Nanobody design against a RICIN domain protein

This site on a RICIN domain-containing protein from Betaproteobacteria posed a mixed chemical problem: an acidic strand and a glycine-rich loop lay beside hydrophobic side chains, so a binder had to accommodate charge, exposed backbone and greasy surface together. All structures and binding effects here, however plausible, were computed rather than measured.

Target sequence: MNRIRKPFIAALITLASATAMADTFQTRWEEVTEPLTVNGNSQFTIEDTGEGFIRIKEKFSNNYLNIETGSLKSTNITPGWHSAQWKVIQTGDGWIRLQNRWKPNQYLHVETGSAKAGPIESGWFSAQWKIIK

Starting nanobody: EVQLVESGGGLVQAGGSLRLSCAASGSTFSDSYLRWYRQAPGKQRELVASIILGDILNYVDSVKGRFTISRDNAENTLYLQMNSLKPEDTAVYYCWDGDTSDDDYYYWGQGTQVTVSS

The two are predicted to dock like this:
């Protein structure tokens, strides 16, 4: 797997706690130090659908991360849109993947330097996340 | 096999408080999702509150600011603290424990009745 982005620098990513505002998503890929940002927004609230999925809502609007139009966007949704629902898959070592309910081969990642949904290789740290409060 | 047993329900006047408990036996609670659901007479079961990934708290709008979900790892117990209770909170409350990783599974409790009198 030549796409595995293990850090060559033994630097731990230390994030200041953002406990008062919102959840942010930090990728496991150490080359990307900025939190997940979609359309200029990096602060999110997680909603439990009551099923095996979550919605990811912008903190200060009614926009949700979705792939309804084929690419990752943050827009208003209809609550039943599977394109706006994500399965939390634990890696077993403290990180998660976020798999789209509508297109299960698509995962949230930053492999290209910006936030996208798409197919991934299993070793991509760019597709592994921690939720920071 | 995990068994979930709720307790702490009962009859309470509007404005009162109750604390529901859910004890798990046979194994520890999952780290994926822990939930409280409720079902009022004639209505569909609805999500009330959840703990996601051990520490992300989620609430339905109608209970935000009034209800608090928590867990005690040492006691292997899930809690729902219900304050400022309203007649519309009357329902059977269910504990739920589930893992949505590779081998999805979940367990339901048997339920505990909460009745809020006006």
């Amino acid at each position: 797997m030549n796409r595995i982005r293990k850090p060559f620098i033994a630097a731990l990513i230390t994030l200041a706690s953002a406990t008062a505002m919102a959840d942010t998503f930090q990728t496991r890929w150490e080359e990307v130090t900025e939190p997940l940002t979609v359309n200029g927004n990096s602060q999110f609230t997680i909603e439990d659908t009551g099923e095996g999925f979550i919605r990811i809502k912008e903190k200060f609007s009614n926009n949700y991360l979705n792939i309804e139009t084929g690419s990752l966007k943050s827009t208003n949704i209809t609550p039943g849109w599977h394109s706006a629902q994500w399965k939390v898959i634990q890696t077993g070592d403290g990180w998660i993947r976020l798999q789209n309910r509508w297109k299960p081969n698509q995962y949230l990642h930053v492999e290209t330097g910006s936030a996208k949904a798409g197919p991934i290789e299993s070793g991509w740290f760019s597709a592994q996340w921690k939720i920071i409060k | 096999e995990v068994q979930l047993v709720e307790s702490g329900g009962g009859l309470v006047q509007a404005g009162g408080s109750l604390r529901l408990s859910c004890a798990a036996s046979g194994s520890t609670f999952s780290d994926s999702y822990l939930r409280w659901y409720r079902q009022a007479p004639g209505k569909q079961r609805e999500l009330v509150a959840s703990i996601i990934l051990g520490d992300i708290l989620n609430y339905v709008d109608s209970v935000k600011g009034r209800f608090t979900i928590s867990r005690d790892n040492a006691e292997n117990t899930l809690y729902l603290q219900m304050n400022s209770l309203k007649p519309e909170d009357t329902a059977v409350y269910y504990c739920w424990d589930g893992d949505t990783s590779d081998d999805d599974y979940y367990y339901w409790g048997q339920g505990t009745q909460v009745t809020v009198s006006s």

Numbering ran sequentially along each chain, not by an antibody scheme. At the start, the binder's Tyr33, Arg35, Leu47, Ser50, Ile52 and Asn58 surrounded target Asp48, while its Leu53 and Ile56 lay on hydrophobic residues. Each trial swapped binder residues in the working design, the best so far, and was compared with it.

When Ile52Val was introduced in CDR2, the prediction was looser binding. Isoleucine had packed against target Asp48, and with valine no reliable pose emerged. Valine is just one methyl group smaller, which suggested that the fit here depended on the longer reach. Ile52 stayed.

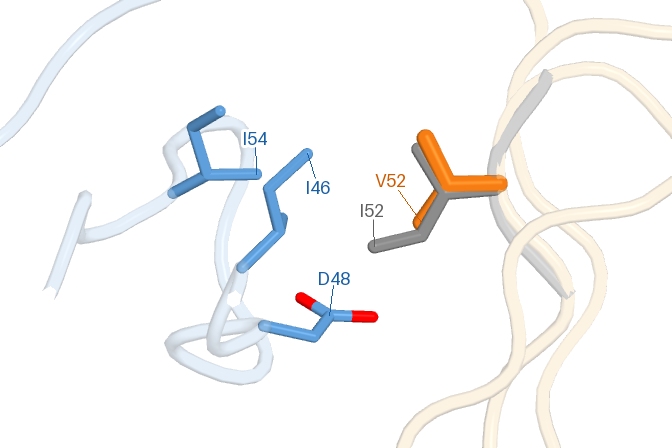
Ile52Val overlaid on the earlier pose near target Ile46, Asp48 and Ile54, with the old side chain gray, the new one orange and target residues blue. Here and below, any dashes link polar atoms that lie close in one sampled model; the description keeps to bonds found in a majority of the models.

In the computational screen, Thr100Tyr in CDR3 was predicted to strengthen binding greatly. Threonine had touched target Gly52 and hydrogen-bonded to the Val88 backbone. Tyrosine instead bonded to the Glu51 backbone and lay against Glu51 and Gly52, plausibly because a glycine leaves room for a flat ring. The pose shifted, and a hydrogen bond from binder Ser32 to target Gln90 gave way to one from Ser101 to that residue's backbone. This became the working design.

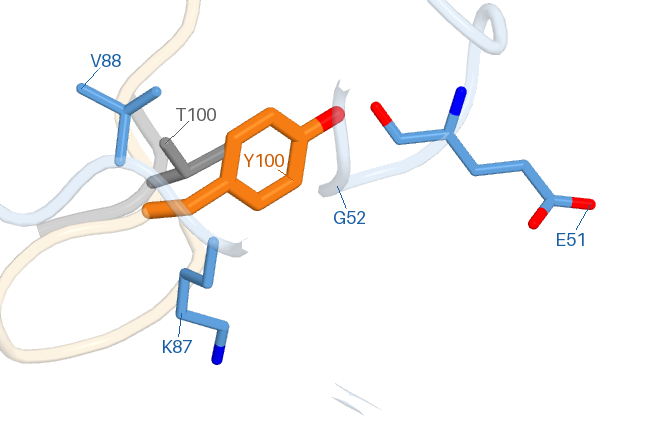
Thr100Tyr with target Glu51, Gly52, Lys87 and Val88.

As for Asp31Asn with Arg35Asn, both in CDR1, the variant was predicted to bind far more loosely. Asp31 had only grazed target Gln90, whereas Arg35 had formed a salt bridge with Asp48 and hydrogen bonds to the Gly50 and Glu51 backbone. No dependable pose remained. Losing arginine seemed the likelier cause, though the pair could not establish that, and both swaps were dropped.

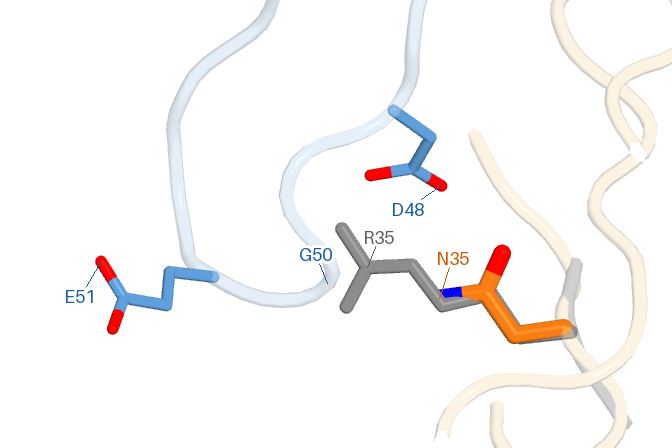
Arg35Asn overlaid on the earlier pose, with target Asp48, Gly50 and Glu51.

All told, the Ser32Leu variant was expected to bind more strongly. This CDR1 serine now made only a faint contact with target Gln90, while leucine packed against Val88, probably a better use of that nonpolar surface. Binder Tyr100 also gained a backbone hydrogen bond to target Lys87, although Ser101 lost its bond to Gln90. Leu32 was carried forward.

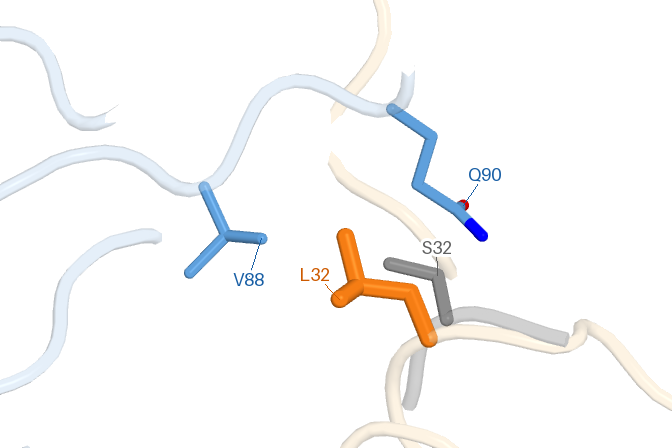
Ser32Leu with target Val88 and Gln90.

The thing to know about Leu32Phe with Leu53Tyr was that it greatly weakened the modelled interaction. In a shifted pose, phenylalanine rested on target Gln90 instead of Val88. The CDR2 tyrosine touched Val88 and Gln90 and bonded to the Val88 backbone, but gave up leucine's contact with Ile96. Binder Tyr37 also lost its bond to the target Gly50 backbone. Two rings may have crowded this patch, and neither was kept.

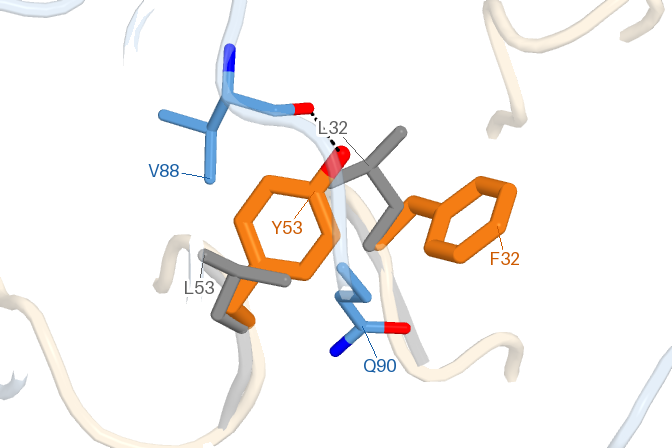
Leu53Tyr and Leu32Phe near target Val88 and Gln90, with the old binder overlaid on the new pose.

When Tyr107Gln was introduced in CDR3, predicted binding held about steady. Neither side chain made a lasting contact with the target, which probably explained the indifference. The working design kept Tyr107.

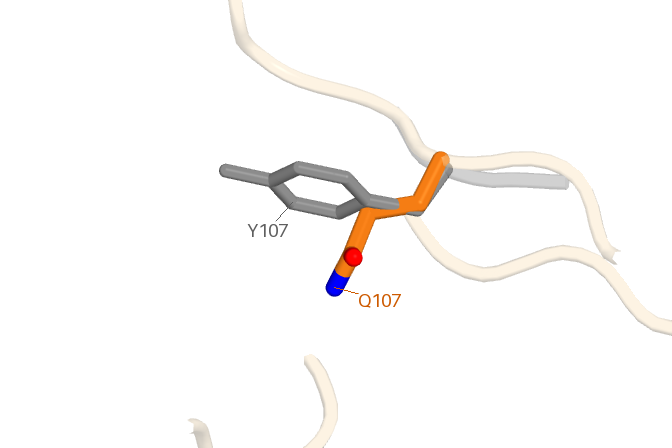
Tyr107Gln, with no target residue close enough to be drawn.

In the screen, Arg35Thr was predicted to weaken binding sharply. Arginine had paired with target Asp48, touched Gly50 and bonded to the Glu51 backbone, while threonine yielded no trustworthy pose. This swap isolated position 35 and suggested that a short, neutral side chain could replace neither arginine's charge nor its reach. Arg35 stayed.

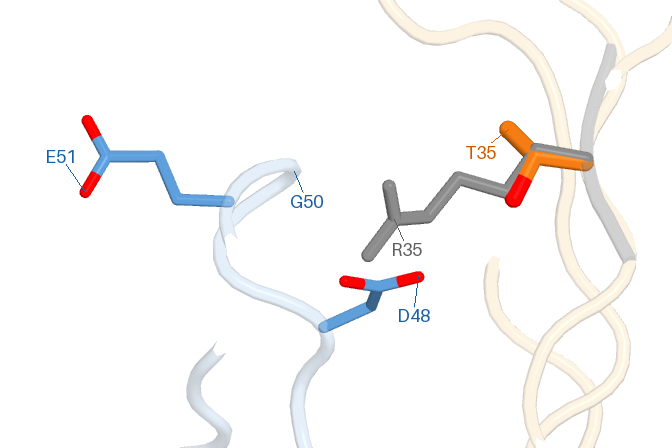
Arg35Thr overlaid on the earlier pose, with target Asp48, Gly50 and Glu51.

As for Arg35Ser with Tyr100Ser, the computed binding was much looser. The swaps removed the salt bridge to target Asp48 and the ring lying on Glu51 and Gly52, and the model could not place the binder with confidence. The result fitted the earlier changes at both positions, but their shares could not be separated. Both were discarded.

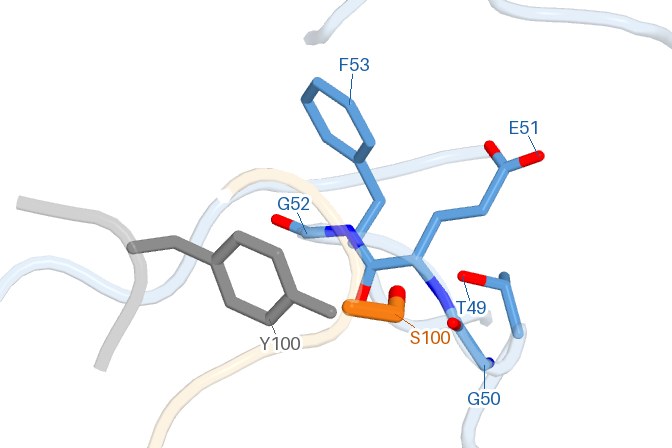
Tyr100Ser overlaid on the earlier pose, beside the target loop from Thr49 to Phe53.

All told, the Ser50Asn variant was predicted to bind far more weakly. This CDR2 serine had hydrogen-bonded to target Asp48, and asparagine left no convincing pose. An amide can also donate hydrogen bonds, so the trouble was probably its size or geometry in the crowded space around Asp48. Ser50 was retained.

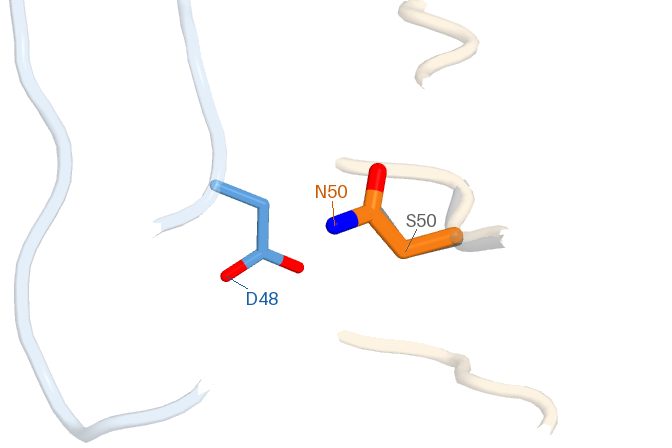
Ser50Asn overlaid on the earlier pose, with target Asp48.

The thing to know about Leu32Val with Asn58Tyr was that it strengthened the predicted interaction. Valine kept leucine's contact with target Val88 and added Gln90. In CDR2, tyrosine still packed against Glu47 and Asp48 but gave up asparagine's hydrogen bonds to the Ile46 and Asp48 backbone. The pose shifted: binder Asp99 bonded to target Gln90, Ser101 touched Ile89 and regained the Gln90 backbone, and Tyr100 lost its bond to Lys87. The new CDR3 contacts may have outweighed the losses, but neither swap could be credited alone. Both entered the working design.

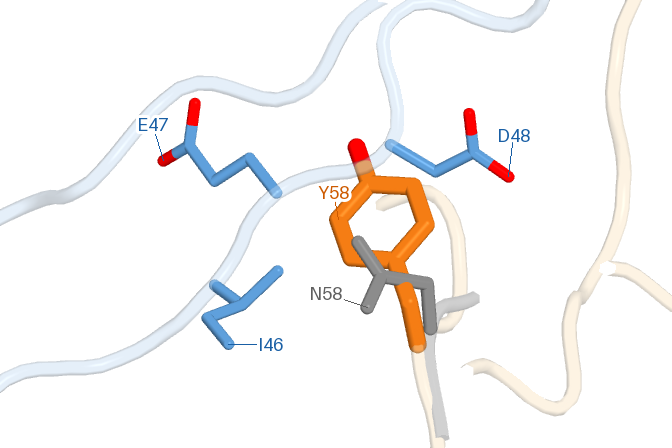
Asn58Tyr with target Ile46, Glu47 and Asp48.

When Asp99Leu was introduced in CDR3, looser binding was predicted. Aspartate had hydrogen-bonded to target Gln90, whereas leucine found no stable partner. As the pose moved, binder Ser101 lost Ile89 and Gln90, and framework Leu47 lost target Gly50. The polar bond may have helped hold CDR3 in place, and Asp99 stayed.

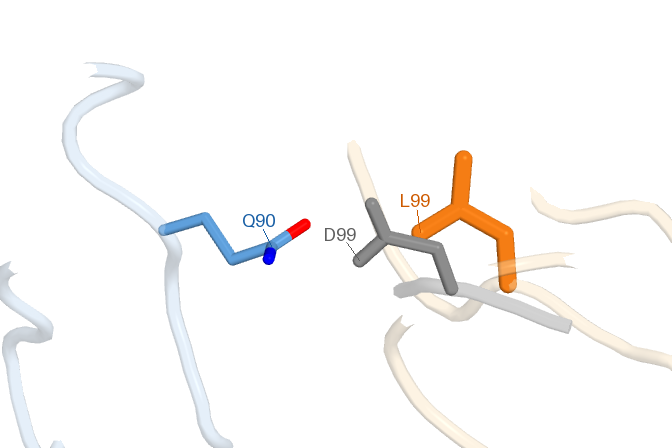
Asp99Leu with target Gln90.

In the screen, Leu53Tyr on its own was predicted to weaken binding greatly. Tyrosine again traded target Ile96 for Gln90 and a bond to the Val88 backbone. In the altered pose, binder Val32 lost Val88 and Gln90, and Tyr33 moved from target Ile54 to Gly52. The larger, more polar ring apparently displaced its neighbors, and might have accounted for the earlier paired result too. Leu53 remained.

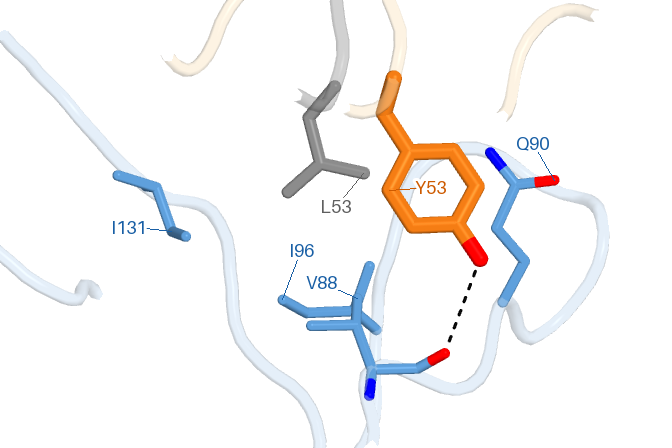
Leu53Tyr with target Val88, Gln90, Ile96 and Ile131.

As for Ile56Arg in CDR2, it was expected to bind more loosely. Isoleucine had packed against target Ile46 and Ile131. In a shifted pose, arginine formed a salt bridge with Asp23, touched Ile131 and Lys133 and bonded to the Ile131 backbone, but left Ile46. Those probably exposed polar contacts seemed not to repay the lost hydrophobic fit, so Ile56 was kept.

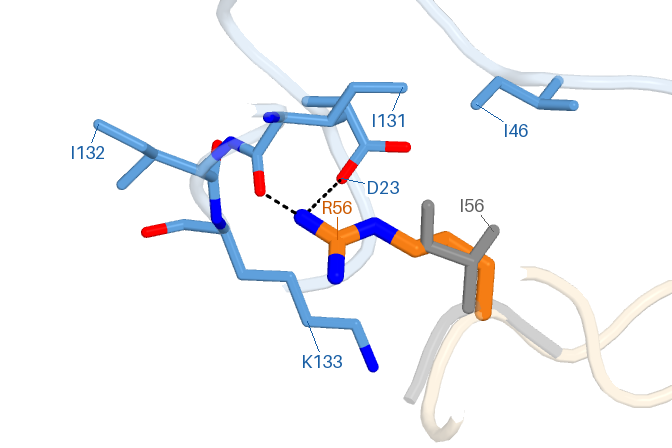
Ile56Arg with target Asp23, Ile46, Ile131, Ile132 and Lys133.

All told, the variant with Asp55Arg and Ser101Asp was predicted to bind much more weakly. Asp55 in CDR2 had rested against target Lys133 with a backbone hydrogen bond, and Ser101 had engaged Ile89 and the Gln90 backbone. No reliable pose survived. Arginine may have repelled the lysine, or aspartate may have suited serine's place poorly. Neither was tested alone or kept.

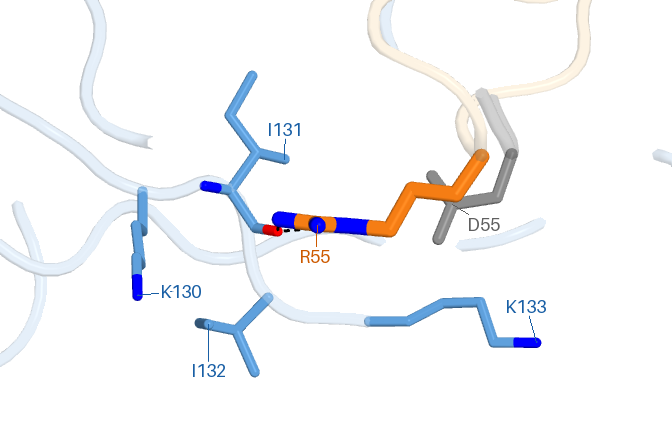
Asp55Arg with target Lys130, Ile131, Ile132 and Lys133.

The thing to know about Asp31Gly was that it left the predicted interaction about the same. Aspartate had merely brushed target Gln90 and glycine made no persistent contact, so this side chain appeared to contribute little. The working design was unchanged.

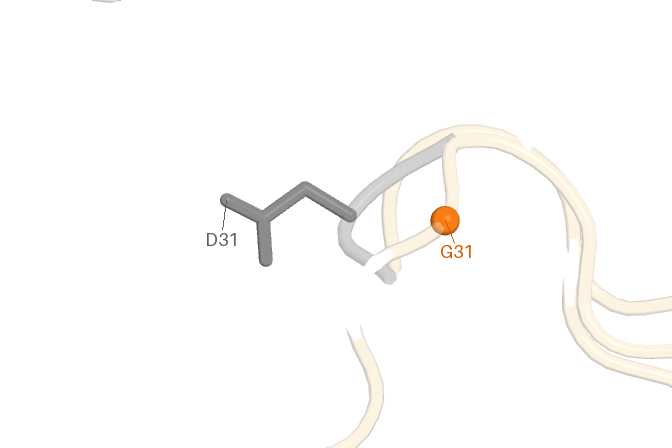
Asp31Gly, with the old binder overlaid on the new pose and no target residue close enough to be drawn.

The best design carried Ser32Val, Asn58Tyr and Thr100Tyr. It had a confidently modelled interface and was predicted to bind far better than the starting nanobody.

Final sequence: EVQLVESGGGLVQAGGSLRLSCAASGSTFSDVYLRWYRQAPGKQRELVASIILGDILYYVDSVKGRFTISRDNAENTLYLQMNSLKPEDTAVYYCWDGDYSDDDYYYWGQGTQVTVSS

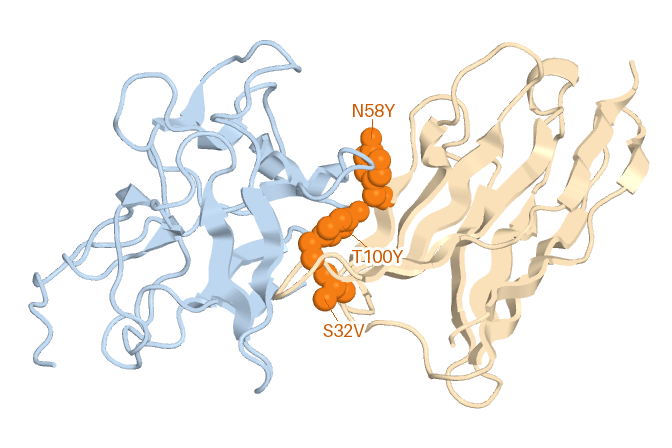
The final complex, with the target pale blue, the binder pale orange and side chains that differ from the start as orange spheres.

The predictions favored a close fit around target Asp48, with the binder supplying a long, positive arginine at 35, a small serine at 50 and isoleucine at 52. They favored tyrosine at 100 against the target's Glu51 and Gly52, and aliphatic side chains on its hydrophobic surface: leucine or valine at 32 on Val88, leucine at 53 on Val88 and Ile96, and isoleucine at 56 on Ile46 and Ile131. Target Gln90 suited a polar partner at binder position 99. Support for the binder's Tyr58, Asp55 and Ser101 came only from paired swaps, while positions 31 and 107 tolerated the single changes tried. The predictions argued against shortening Arg35 or Ile52, enlarging Ser50, removing the polar group at 99, and trading hydrophobic fit at 53 or 56 for extra polar contacts.